Minibinder design against a cyanobacterial NYN domain-containing protein

The target was an NYN domain-containing protein from Cyanophyceae, possibly only part of the full chain. The site was a partly hydrophobic helical face, bordered by charged residues and loops.

Target sequence: MDSSTPRIALLIDADNAPASKIELVFERIGRLGTIRVRRAYGNWKKDHLQGWAKILHKHAIVPIQQFDYVTGKNATDIALAIDAMDLLQTMRPEIYGIVAGDSDYTPLVVRLIASGAKVFGFGRVKTASIAFQEACTEFIPLDDAPKAAVLSPLTSNGGKRIAPAMGTNGGTSAPVSLTVVESAPAIDELPLKVFSDAIKQNQQASGWADVKSIGAYLSQRKIVKAAYNVNRWASFYKKYPALFEVQELDGKTMVRLLPEQYG

Starting 77-residue binder: RRRSFRDFLEFFIEAYEFLVEDREAAAEIFAEYMPDYSAEDLERMFRENPSQIFTILLYELDDDDYDDLGRRIRRLR

This is the structural model for those sequences.
Amino acid sequence: MDSSTPRIALLIDADNAPASKIELVFERIGRLGTIRVRRAYGNWKKDHLQGWAKILHKHAIVPIQQFDYVTGKNATDIALAIDAMDLLQTMRPEIYGIVAGDSDYTPLVVRLIASGAKVFGFGRVKTASIAFQEACTEFIPLDDAPKAAVLSPLTSNGGKRIAPAMGTNGGTSAPVSLTVVESAPAIDELPLKVFSDAIKQNQQASGWADVKSIGAYLSQRKIVKAAYNVNRWASFYKKYPALFEVQELDGKTMVRLLPEQYG
Amino acid sequence: RRRSFRDFLEFFIEAYEFLVEDREAAAEIFAEYMPDYSAEDLERMFRENPSQIFTILLYELDDDDYDDLGRRIRRLR
Repeated sequence: MDSSTPRIALLIDADNAPASKIELVFERIGRLGTIRVRRAYGNWKKDHLQGWAKILHKHAIVPIQQFDYVTGKNATDIALAIDAMDLLQTMRPEIYGIVAGDSDYTPLVVRLIASGAKVFGFGRVKTASIAFQEACTEFIPLDDAPKAAVLSPLTSNGGKRIAPAMGTNGGTSAPVSLTVVESAPAIDELPLKVFSDAIKQNQQASGWADVKSIGAYLSQRKIVKAAYNVNRWASFYKKYPALFEVQELDGKTMVRLLPEQYG
Repeated sequence: RRRSFRDFLEFFIEAYEFLVEDREAAAEIFAEYMPDYSAEDLERMFRENPSQIFTILLYELDDDDYDDLGRRIRRLR
């Protein structure tokens, strides 16, 4: 009985990954089976990714767009992991190729291998975490060859390290946040009516509304914490004390509109 | 207290596995943190577009919520 050709999912974190080395990636992984999924993840409007356009077209790689909504959040990086886990539940490829930038995908690799898949990691030795390199079934360096490394094993004294020198252990970033807003908007830029409506729709007779209770109203209107550079809505309302009063009442964070917004 | 990408990825994997292992229980628990969505909505989203759930979790939770949800998931698995 003929065995089926292994199915391969190739997932590329385009942020800081070397576009010029994608040919090597296809050479090394393509002989192992059929590449059924070819996806690259990034915010493709960023200038540092413009070298990818020809590569994406040539190799029929699907670009996956992820927007940065708050500074510091790594929304692009999580999209790759979501797709990898989804594939375990659908196509279940025998082989994953993960082209890592500087983010540490070690937990994902460990999980994929535990499921029976083989993971071929690609990245630069000097930027990919040691844990990622060691967790992969095989790690293929994408670094440029050291100058004259082929010429001279003259220094046999060892001292040579794989160039992990940059403390780029991936994932050392702050909590995930998006880059849409760098600071709190000025009062004139606020969609004041939306916040006032949200509070009025959820307020008790006293005028106080539970901050968690109004979150649903705001989310439906695409008003999210990330747009205002806060991790909690309470922190947002506290930034505008001329408009909002915030108190802790009965273990809940409550907010109300101050009357003086019209006075 | 900042959460690294590696730490968030560990949380994501645990949450995803919980949804696969027991979608109803996971959806009930996640709904406690996502006021716009019923557990039934979250089950449908997971079946149709799992990235939507995790995008919402990224936007709606603070670090304390992540820690709390992560502990609950680990206890139940």

The structures and binding effects below are a prediction model's best guesses, and none was measured. Each mutant was compared with the template, meaning the best design up to that point. Substituted residues belong to the binder, and the partners they touch belong to the target.

1. F5->L + L9->T + L61->I. In the first helix, F5 lay against target D77 and S103 to Y105, and L9 against Y105 and P107. Loop residue L61 grazed K225. The mutant was far less likely to bind, by the model, and had no reliable pose. Polar, beta-branched threonine may have been a poor substitute for leucine on that ring-lined patch.

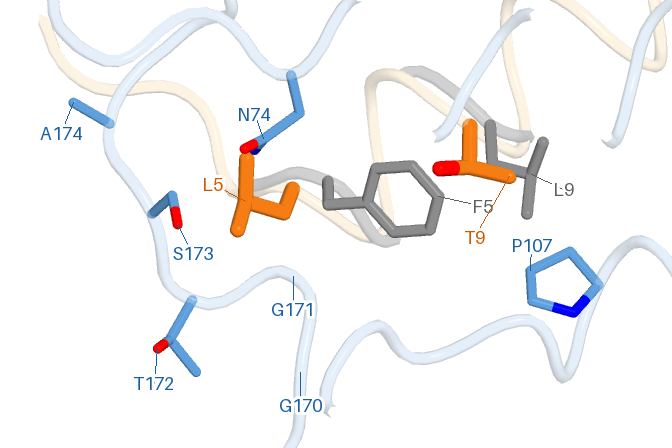
F5->L + L9->T on the template's pose near target N74 and P107, with old side chains gray, new ones orange and target residues blue. Only one of the repeated predictions is pictured each time, with dashes for its possible hydrogen bonds; the discussion ignores those that don't recur across predictions.

2. E17->R + E60->A. E17 in the first helix formed a salt bridge with target R111, and E60 in the fourth formed one with K225. Predicted affinity fell sharply. The binder shifted, R17 found no stable partner and A60 only brushed N231. Both bridges were gone, and R17 was probably repelled by R111.

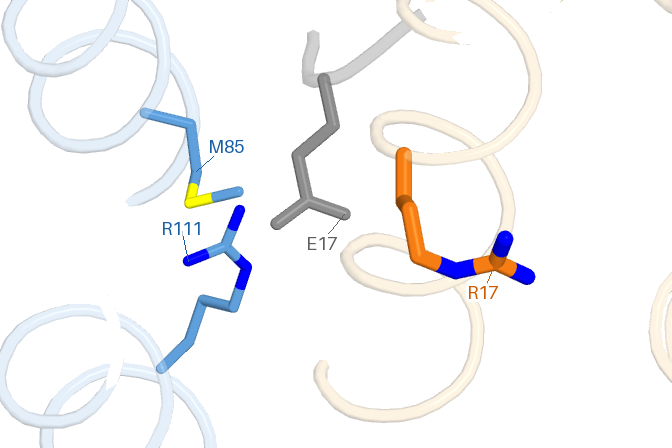
E17->R with target M85 and R111.

3. F5->Y + Y16->N. F5 covered target D77 and S103 to Y105. Y16, farther along the helix, rested on M85 and Q89 and hydrogen-bonded to D86. The modelled interaction became much weaker, with no dependable pose. Asparagine plausibly lacked the reach and surface to replace Y16, although the two substitutions were not separated.

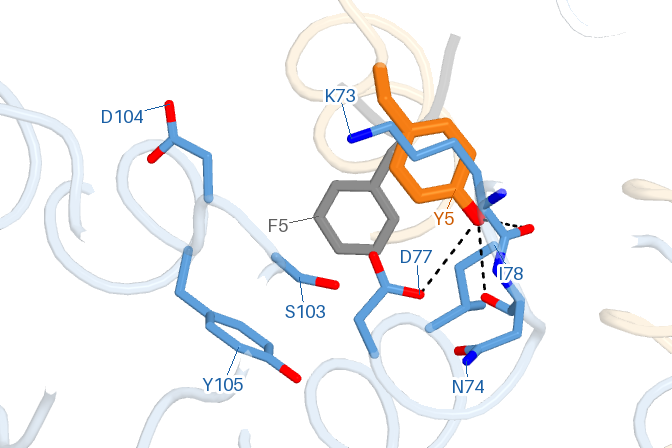
F5->Y with target D77, S103, D104 and Y105.

4. D36->N + E60->L. Loop residue D36 skimmed target G215, while E60 paired with K225. Predicted affinity was lower. Neither new residue held a contact, and in the shifted pose binder L58 lost its backbone hydrogen bond to K73 but reached I78. Removing two negative charges may have disturbed the docking.

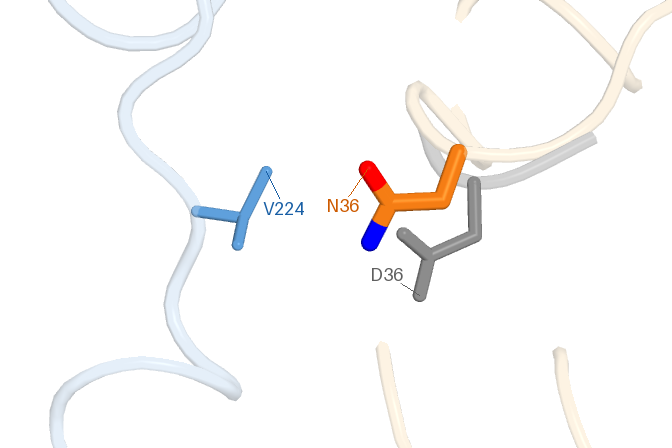
D36->N near target V224, with the template laid onto the new pose.

5. R6->Y + Y59->R. R6 in the first helix bridged to target D104 and touched T106 and P107. Y59 in the fourth touched Y69 and A226. The modelled interaction was about as strong as before. Y6 retained T106 and P107, and R59 retained Y69. A shift added packing on target A81, I82 and M85, perhaps offsetting the lost bridge.

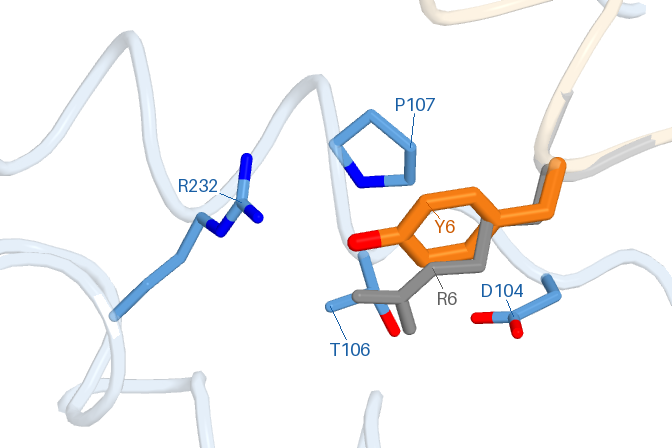
R6->Y with target D104, T106 and P107, the template laid onto the new pose.

6. Y59->V + D62->W. Y59 leaned on target Y69 and A226, and loop residue D62 on N231 and R232. Predicted affinity hardly moved. V59 touched Y69 and K225, and W62 reached T71 and G72. Binder Q52 gained hydrogen bonds to S219, while L58 lost its bond to K73. The exchanges apparently balanced.

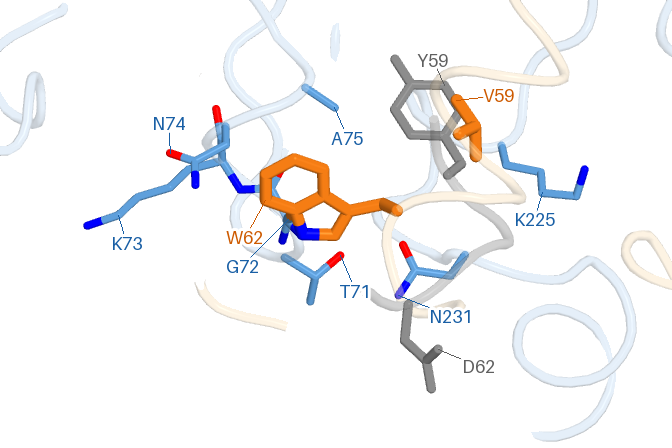
Y59->V + D62->W near target T71, G72 and K225, with the template laid onto the new pose.

7. R6->S + F12->K + D65->S. R6 paired with target D104, F12 sat on I78, A81, I82 and M85, and D65 in the fifth helix grazed K212. By the model, this mutant was less likely to bind. The pose moved, S6 kept only P107 and S65 had no steady partner. K12 bridged to D77 and touched I78, but probably covered the hydrophobic patch less well than phenylalanine.

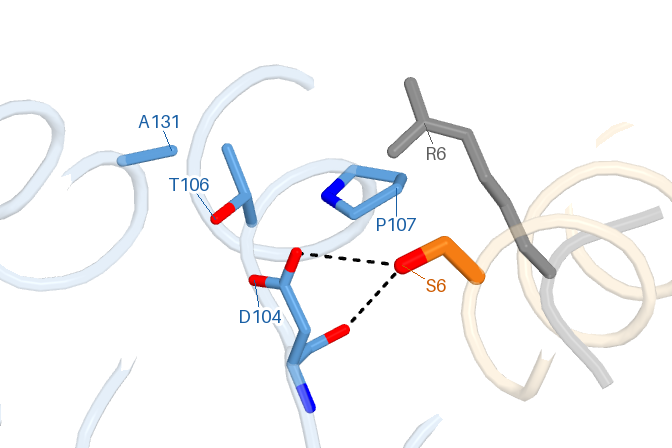
R6->S with target D104, T106 and P107.

8. S4->Q + D62->Y + D63->V. Of these, only D62 had steady contacts, with target N231 and R232. The modelled interaction weakened. In an altered pose, Y62 hydrogen-bonded to N231, Q4 brushed N74 and V63 stayed clear. These contacts did not explain the decline.

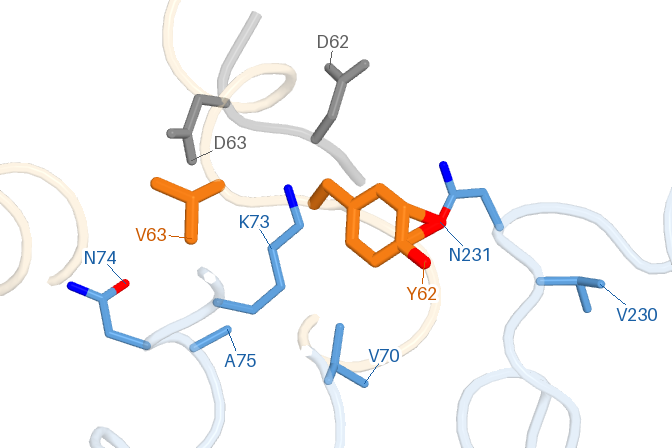
D62->Y + D63->V near target N74 and N231, with the template laid onto the new pose.

9. L58->N + Y59->S. In the fourth helix, the L58 backbone hydrogen-bonded to target K73, and Y59 touched Y69 and A226. Predicted affinity rose, and this mutant became the template. N58 kept the backbone bond and added I78, while S59 had no steady contact. The smaller pair may have let the binder settle, since its L9, Y16 and E17 gained A81, I82 and M85, respectively.

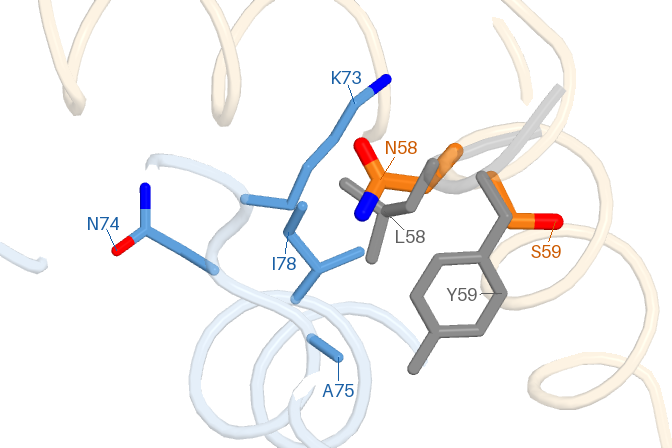
L58->N + Y59->S near target K73 and I78, with the previous template laid onto the new pose.

10. E17->Y + S38->W + D41->N. E17 bridged to target R111 and touched M85. Loop residue S38 skimmed K212, and D41 in the third helix met A216. Binding became far less likely, by the model. Y17 kept only M85, the other two had no stable partners, and binder V20 slipped off Q89. As in mutant 2, losing the R111 bridge was a likely cause.

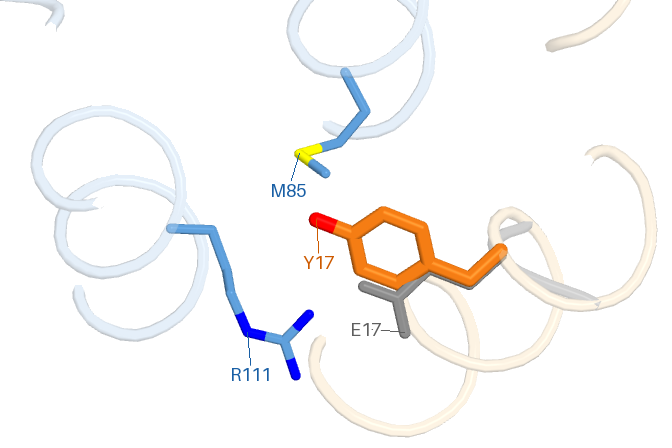
E17->Y with target M85 and R111, the template laid onto the new pose.

11. I13->V + F54->L. I13 in the first helix nestled among target M85, P107, L108 and R111, and F54 in the fourth lay on I82. Predicted affinity was much lower. V13 reached only R111, L54 lost I82, and binder Y16 and E17 also lost packing. Both replacements were still hydrophobic but seemingly too small.

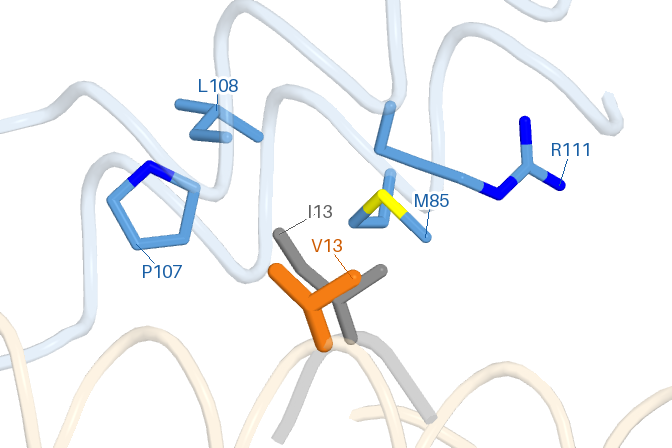
I13->V with target M85, P107, L108 and R111.

12. D36->Q + Y66->D. In this template, D36 bridged to target K225 and hydrogen-bonded to the W233 backbone. Y66 in the fifth helix grazed K73. The result was a weaker modelled interaction. D66 gained a bridge to K73, but Q36 merely brushed A216, and the shifted binder lost contacts with A81, I82 and D86. The new bridge apparently could not repay those losses.

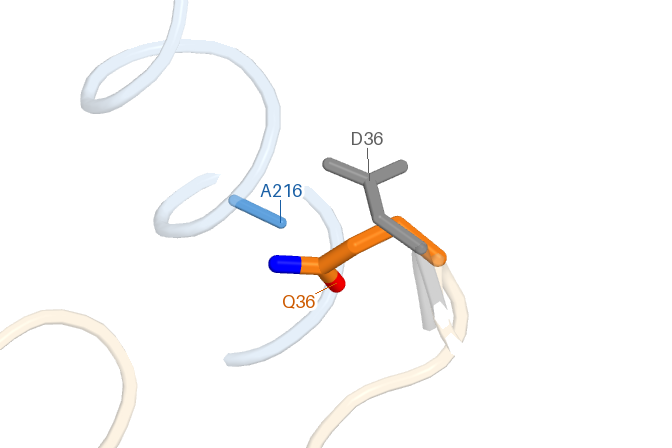
D36->Q near target A216, with the template laid onto the new pose.

13. F5->S + R6->G + E60->K. F5 touched target N74, D77, S103 and D104. R6 bridged to D104, and E60 to K225. The modelled interaction got stronger, so all three were carried forward. S5 hydrogen-bonded to the D104 backbone, G6 made only glancing contacts and K60 had no steady partner. Less bulk probably let the first helix reseat, as binder L9 moved from A81 and P107 to D77 and I78. Neither bridge appeared essential.

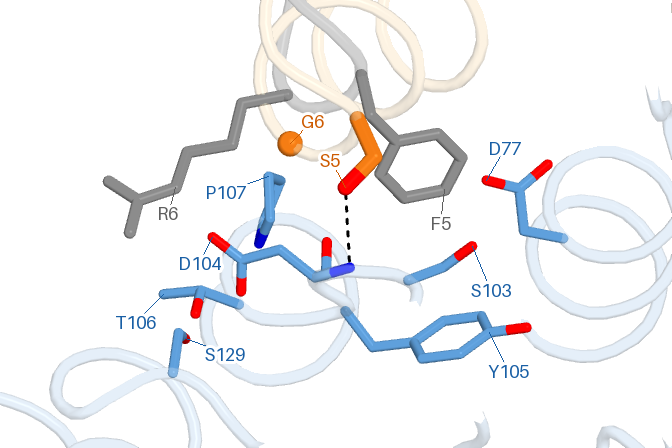
F5->S + R6->G with target D77, S103, D104 and P107.

14. G6->I + F12->I + S59->E. G6 skimmed target D104 and P107, F12 rested on I78, and S59 brushed Y69, V70 and K73. Predicted affinity dropped steeply. I6 pressed against D104 and P107, I12 switched to I82, and E59 touched Y69. The added bulk at 6 may have displaced the helix, since binder S5 lost S103 and L9 lost I78.

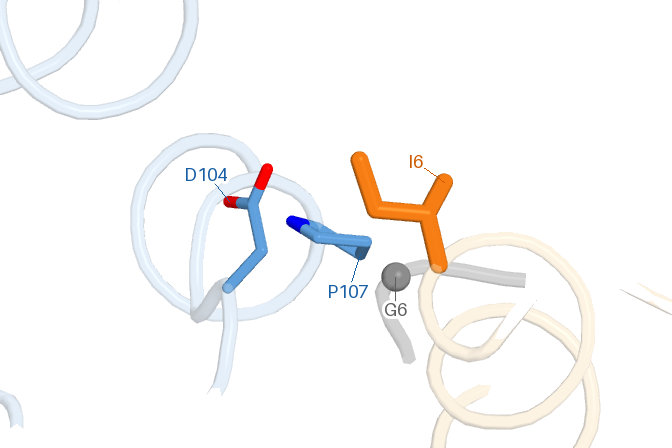
G6->I with target D104 and P107.

15. F54->M + L61->F. F54 lay on target I82, and the L61 backbone hydrogen-bonded to K73. The model made this mutant less likely to bind. Both contacts survived, though the pose shifted and binder E17 lost M85. Flexible methionine may have supported I82 less well than a ring, but the contacts offered little explanation.

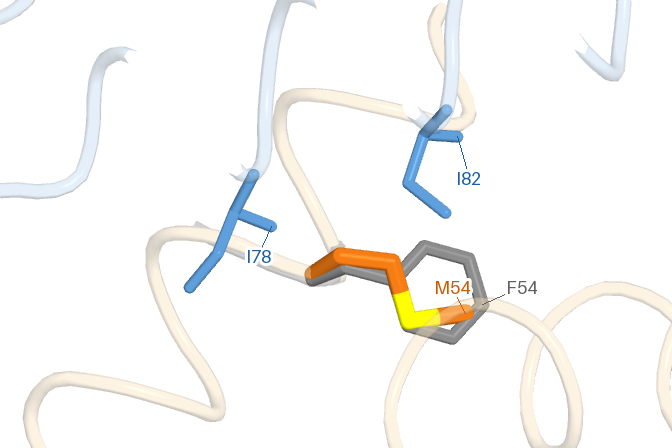
F54->M with target I78 and I82, the template laid onto the new pose.

16. E10->D + F12->I + N58->F. E10 in the first helix touched target P107 and bridged to R111. F12 and N58 both met I78, and N58 also bonded to K73 through its backbone. Predicted affinity declined. D10 kept its contacts and I12 added I82, but F58 lost the K73 bond and barely reached I78. Binder L9 and T55 also lost packing, suggesting a poorer fit around I78.

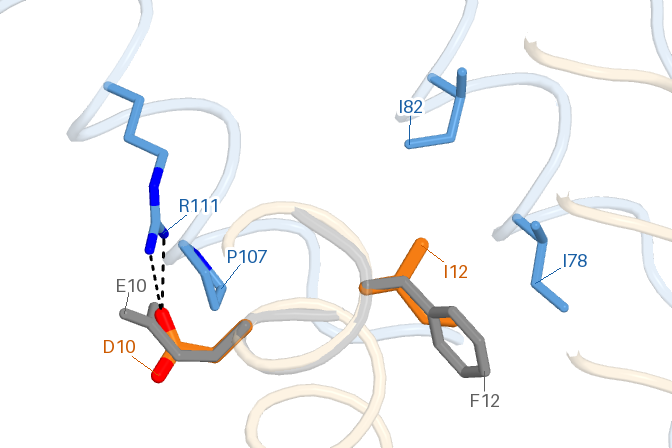
E10->D + F12->I with target I78, I82, P107 and R111.

17. F8->K + I56->Q. Neither F8 in the first helix nor I56 in the fourth had a steady contact in this template. The mutant was more likely to bind, by the model, and became the template. K8 bridged to target D77, hydrogen-bonded to the N74 backbone and lay along I78. Q56 and binder S59 both met Y69. Lysine probably suited this spot by offering a nonpolar stem to I78 and a charged tip to D77.

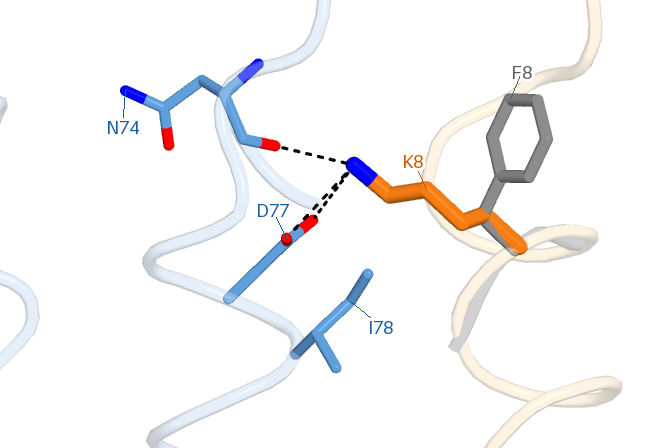
F8->K with target N74, D77 and I78, the previous template laid onto the new pose.

Mutant 17 was the best design overall, carrying F5->S + R6->G + F8->K + I56->Q + L58->N + Y59->S + E60->K. Its modelled interface was confident, and its predicted affinity was far higher than that of the starting binder.

Final sequence: RRRSSGDKLEFFIEAYEFLVEDREAAAEIFAEYMPDYSAEDLERMFRENPSQIFTQLNSKLDDDDYDDLGRRIRRLR

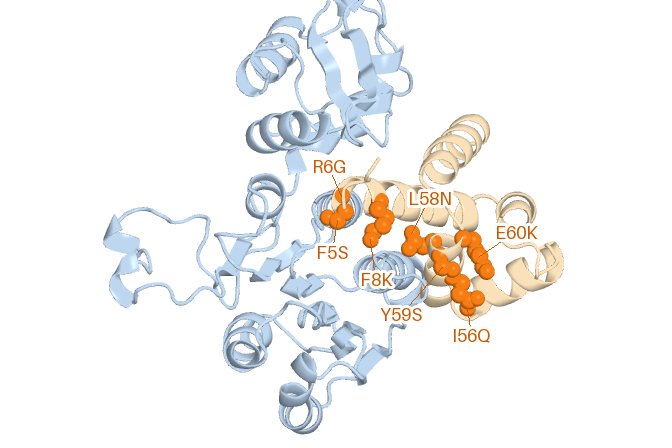
The final complex, with the target pale blue, the binder pale orange and side chains that differ from the start as orange spheres.

The predictions favored full-sized hydrophobic side chains at binder L9, F12, I13 and F54, covering target I78, I82, M85, Y105, P107 and L108. Around them, they favored Y16 hydrogen-bonded to target D86, an acid at 17 facing R111 and a lysine at 8 facing D77. Small residues at binder 5 and 6 suited the target's S103 and D104 loop, while polar Q56, N58 and S59 suited the stretch from Y69 to I78. Because substitutions always came in groups, each preference is an inference.

The predictions argued against shrinking the hydrophobic residues, replacing F12 or Y16, removing the charge at 17 or 36, and adding bulk at 58. New salt bridges did not rescue mutants that lost central packing.